Target, an endonuclease/exonuclease/phosphatase domain-containing protein from Araneus ventricosus: MKYIILREHRISCFVLASSYTFLMGSFLSWNCRGIRSKLQELKGLINYFHPVCVGLQETFLSSNIALKLRGYTSVRKDAATGSNHSGGVCILTSNLYPSTPLTLHTSLQAVAVQVHVRALFTVCCVYLPPHDVISEQDLDTLVDQLPAPFLLLGDFNGHSTLWGSDVTNSRGRQIERLISNNCLCPLNNDEKTYFHEPTRTFHSLDLAICSPTLLTFLHFTVGSYLCNSDHFPIIVSYADSNSEIQYPPRYLYQRADWGNFMQLANITESMVCTADITEAVKMS

Starting minibinder, 65 residues: MTEEELKEKKEELIEEYLSGVEDEEVKEAKIEIIEQIYIYFTKRRSGGITYVNLKNVLKYLVKQL

The site combines target loops (Leu162, Cys183 to Asp190), helical residues (Ile179, Ser180, Pro212, Thr213, Leu215, Thr216) and a strand carrying His219. The binder meets it with helix 2, helix 3 and the loop between them. All structures and binding effects here are computed predictions, not laboratory measurements.

Each candidate makes swaps in the reference, the best binder so far.

## Candidate 1

Problem: What do Glu28Leu, Ile37Arg, Asn53Arg and Asn56Ala do to binding?

Solution: They weaken predicted binding sharply, and no reliable pose emerges. In the reference, Ile37 and Asn53 touch target Leu215, and both asparagines hydrogen-bond to target backbone. Arginines plausibly fit poorly there, and alanine's side chain cannot make those bonds.

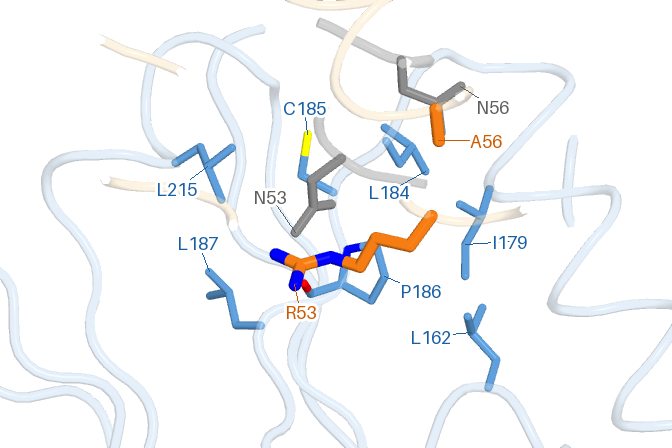
Asn53Arg and Asn56Ala laid onto the reference pose near target Leu184, Pro186 and Leu215, with old side chains gray, new ones orange and target residues blue. Only one of the repeated predictions is pictured each time, with dashes for its possible hydrogen bonds; the text counts only contacts that most of the models share.

## Candidate 2

Problem: How does predicted affinity change with Glu25Arg, Glu32Ser, Arg44Lys and Tyr60Phe?

Solution: It holds steady, and the reference stays. Phe60 rests on target Pro212 and Thr213 as tyrosine does, suggesting the hydroxyl is dispensable. Ser32 gives up contact with target Lys2 at no evident cost.

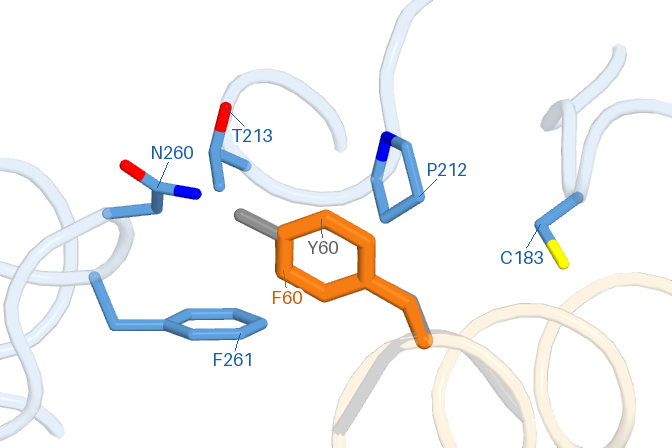
Tyr60Phe beside target Pro212 and Thr213.

## Candidate 3

Problem: Do Glu25Gln, Phe41Trp, Gln64Ile and Leu65Met improve, impair or maintain binding?

Solution: They are predicted to maintain it, and none is kept. Trp41 still covers target Leu215, trading Thr216 for Leu187, so a larger ring seems to fit. The other swapped residues make no lasting target contact.

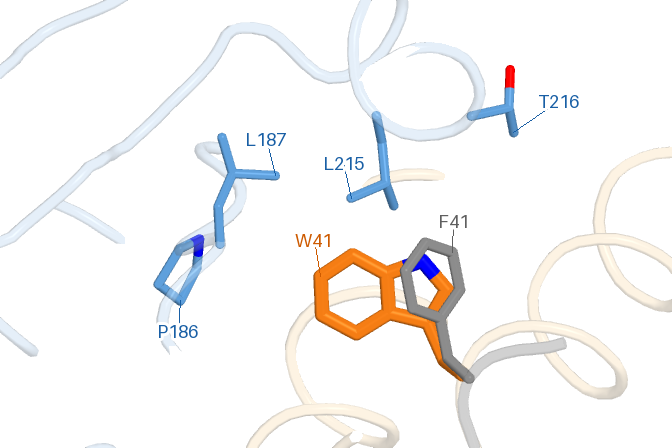
Phe41Trp beside target Leu187, Leu215 and Thr216.

## Candidate 4

Problem: If I introduce Arg45Phe, Ile49Lys, Val52Arg and Leu65Glu, does binding go down?

Solution: Yes, predicted binding drops steeply, in a different pose. Phe45 loses arginine's hydrogen bond to the backbone of target Leu187. Lys49 and Arg52 both leave target Pro186, a nonpolar surface that probably suits charges poorly. New bonds from Lys49 to target Asp190 and Glu65 to target Trp258 do not compensate.

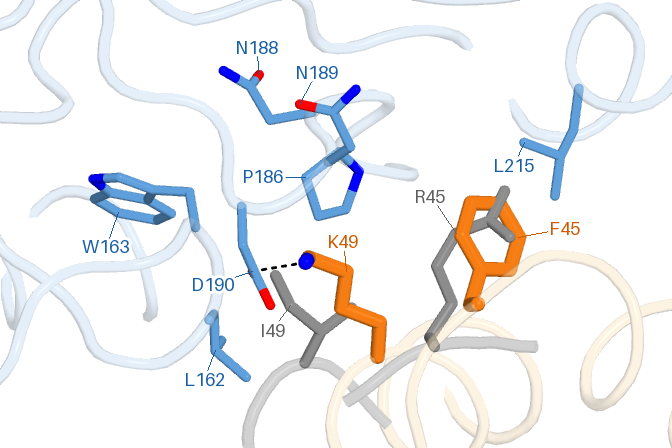
Ile49Lys and Arg45Phe near target Leu162, Asp190 and Leu215.

## Candidate 5

Problem: What effect do Val26Ile, Ile37Val, Tyr40Trp and Phe41Val have on binding?

Solution: They greatly weaken it in the model. Val37 loses target Leu215 and Val41 only grazes it, so the shorter side chains may leave it poorly covered. Trp40 reaches that leucine but gives up tyrosine's hydrogen bond to target His219.

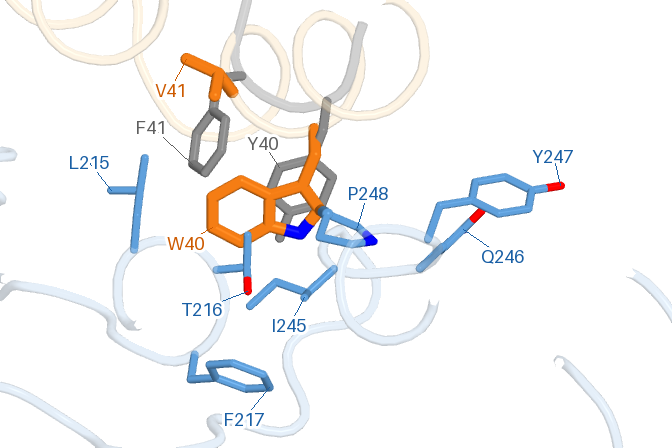
Tyr40Trp and Phe41Val near target Leu215, Thr216 and Pro248.

## Candidate 6

Problem: Describe the change in predicted affinity from Ser46Gly and Ile49Met.

Solution: It falls a long way. Met49 keeps isoleucine's target partners, Leu162 and Pro186, and adds Trp163 and Asn188, so the contacts do not explain the fall. Both glycine and methionine add flexibility, which could be costly.

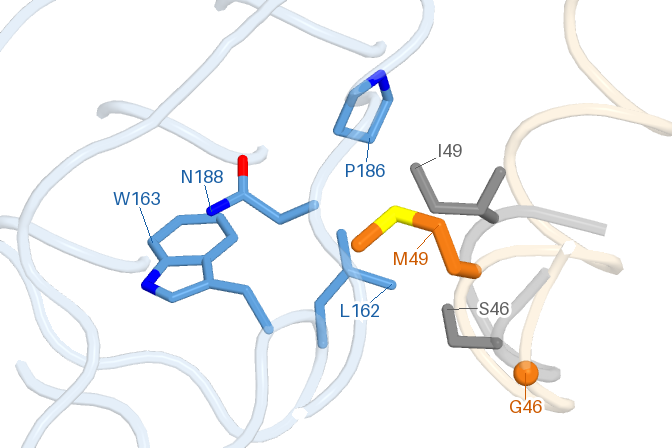
Ile49Met and Ser46Gly near target Leu162, Trp163 and Pro186.

## Candidate 7

Problem: Estimate whether Glu25Lys, Ile49Val, Tyr60Trp and Gln64Met improve, impair or maintain binding.

Solution: They likely impair it, by the prediction. Val49, a carbon shorter than isoleucine, keeps target Leu162 but loses Pro186, one possible cause. Trp60 retains tyrosine's contacts with target Pro212 and Thr213.

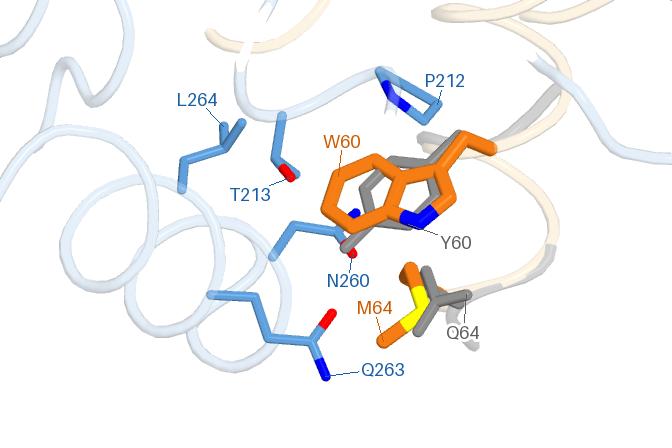
Tyr60Trp and Gln64Met near target Pro212, Thr213 and Asn260.

## Candidate 8

Problem: So if I introduce Glu32Ala and Phe41Trp, does binding go down?

Solution: No, predicted binding holds steady, leaving the reference unchanged. Ala32 lets go of target Lys2, while Trp41 again lies against target Leu187 and Leu215. Either aromatic ring appears to serve at position 41.

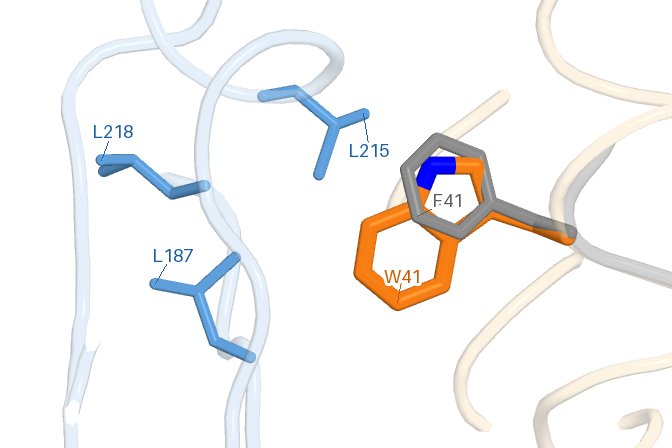
Phe41Trp beside target Leu187 and Leu215.

## Candidate 9

Problem: What do Tyr40Arg, Phe41Val, Arg45Lys and Leu61Pro do to binding?

Solution: They weaken predicted binding severely. Arg40 hydrogen-bonds to target Asn242 instead of His219, and Val41 keeps target Leu215 but loses Thr216. Lys45 touches target Leu187 without arginine's backbone bond. Proline may also distort helix 3, so no single swap can be blamed.

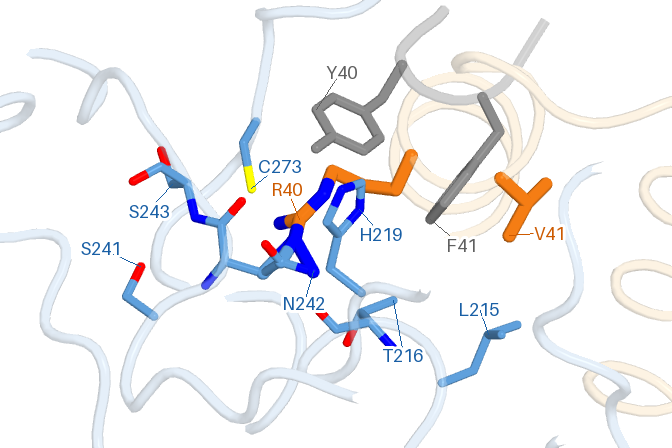
Tyr40Arg and Phe41Val near target Leu215, His219 and Asn242.

## Candidate 10

Problem: What happens to predicted affinity with Glu32Gln, Tyr40Gln, Asn53Leu and Leu65Tyr?

Solution: It rises, and all four swaps enter the new reference. Gln40 replaces the bond to target His219 with one to the Thr216 backbone, a natural partner for an amide. Leu53 exchanges a backbone bond to target Pro186 for nonpolar packing, keeping Cys185 and Leu215. Gln32 and Tyr65 make no lasting target contact. Which swap helps is unresolved.

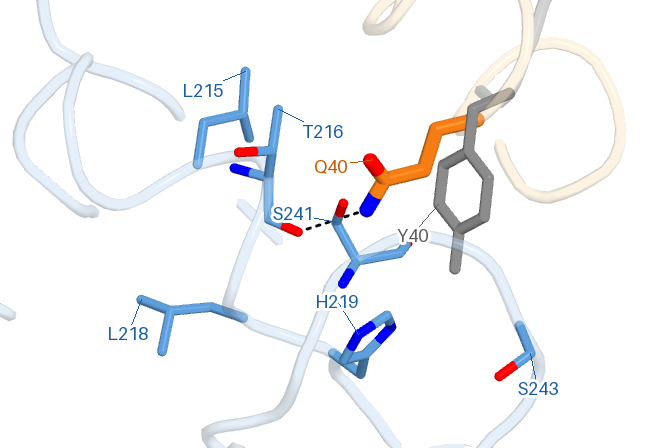
Tyr40Gln near target Thr216 and His219.

## Candidate 11

Problem: Would Val52Met and Lys63Leu improve, impair or maintain binding?

Solution: They are expected to impair it. Met52 touches target Leu162 and Pro186 as valine does, but neighbouring binder Ile49 loses Pro186, perhaps crowded by the longer chain. Leu63 merely brushes target Cys183.

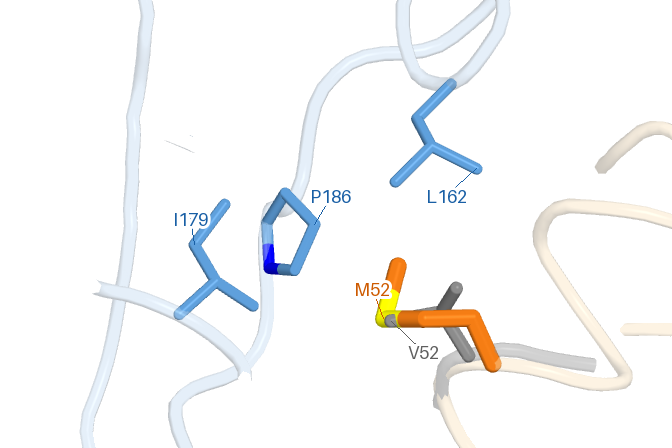
Val52Met beside target Leu162 and Pro186.

## Candidate 12

Problem: If I make Phe41Val, Arg45Tyr, Ile49Asn and Asn56Tyr, does binding drop?

Solution: Yes, predicted binding drops heavily, with no dependable pose to inspect. The swaps shrink the cover over target Leu215, make the partner of target Leu162 polar, and put bulky rings in place of Arg45 and Asn56, which bond to target backbone. Any of these could contribute.

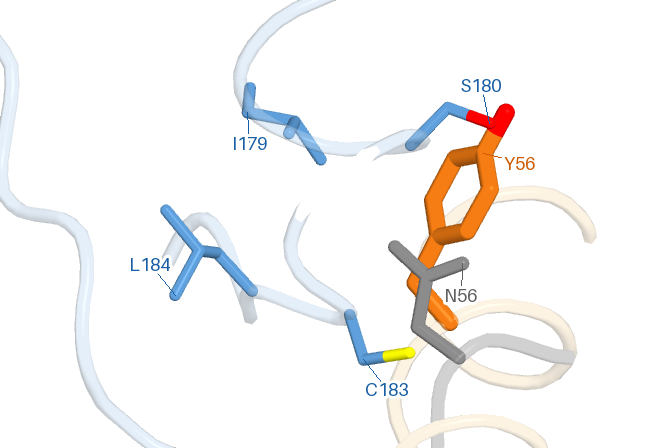
Asn56Tyr laid onto the reference pose near target Ile179, Cys183 and Leu184.

## Candidate 13

Problem: What do Arg45His and Leu53Asn do to binding?

Solution: They strengthen predicted binding, and both join the reference. His45 loses target Asn188 but keeps the Leu187 backbone bond and Asn189 contact. Asn53 restores its bond to the backbone of target Pro186. As the pose shifts, binder Arg44 settles against target His219 and binder Val57 against target Pro212. Either swap, or both, may supply the gain.

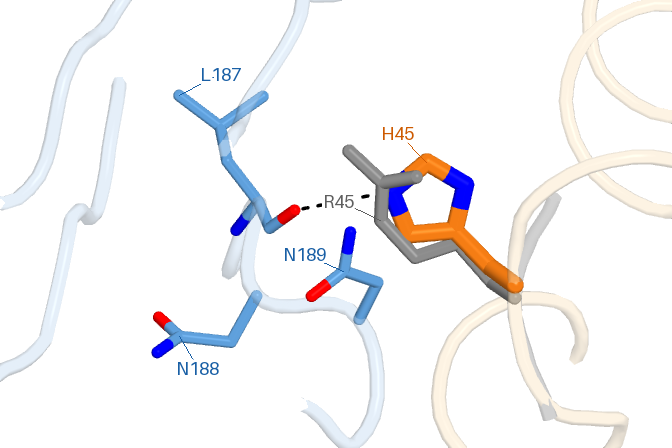
Arg45His beside target Leu187, Asn188 and Asn189.

## Candidate 14

Problem: Describe the change in predicted affinity from Glu28Asp and Ile49Phe.

Solution: It falls sharply. Asp28 stays clear of the target, while Phe49 adds target Leu187 and Asn188 to isoleucine's contacts. The ring may push its neighbours out of place: binder His45 switches its backbone bond from target Leu187 to Asn188, and binder Asn56 loses its bond to target Ile179.

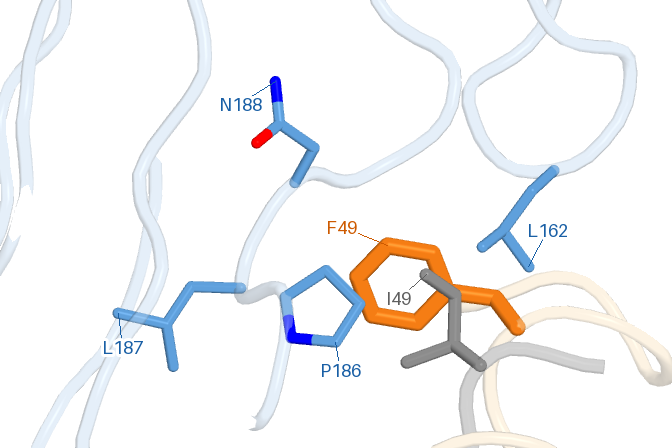
Ile49Phe beside target Leu162, Pro186 and Asn188.

## What the target favors

Candidate 13 is the best overall, with a confidently modelled interface. It differs from the start by Glu32Gln, Tyr40Gln, Arg45His and Leu65Tyr.

Final binder: MTEEELKEKKEELIEEYLSGVEDEEVKEAKIQIIEQIYIQFTKRHSGGITYVNLKNVLKYLVKQY

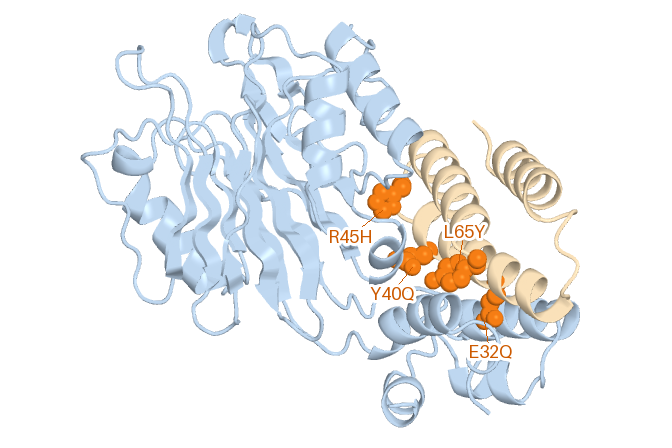
The final complex, with the target pale blue, the binder pale orange and side chains that differ from the start as orange spheres.

The predictions favor nonpolar cover for the target's greasy patches: binder Ile37 and an aromatic residue at 41 over target Leu215, Ile49 and Val52 over target Leu162 and Pro186, and tyrosine or phenylalanine at 60 over target Pro212 and Thr213.

They also favor polar side chains that bond to exposed target backbone: binder Gln40 to Thr216, His45 to Leu187, Asn53 to Pro186, Asn56 to Ile179 and Leu184, and Lys59 to Ser180. Leucine also serves at binder position 53, and position 32 appears permissive.

Because swaps always come in groups, the cautions are inferences. The predictions argue against valine at binder position 41, added charges at 37, 49, 52 or 53, and replacing Asn56. Ile49 looks especially worth keeping: every candidate that changes it fares worse, even when the new side chain touches more of the target.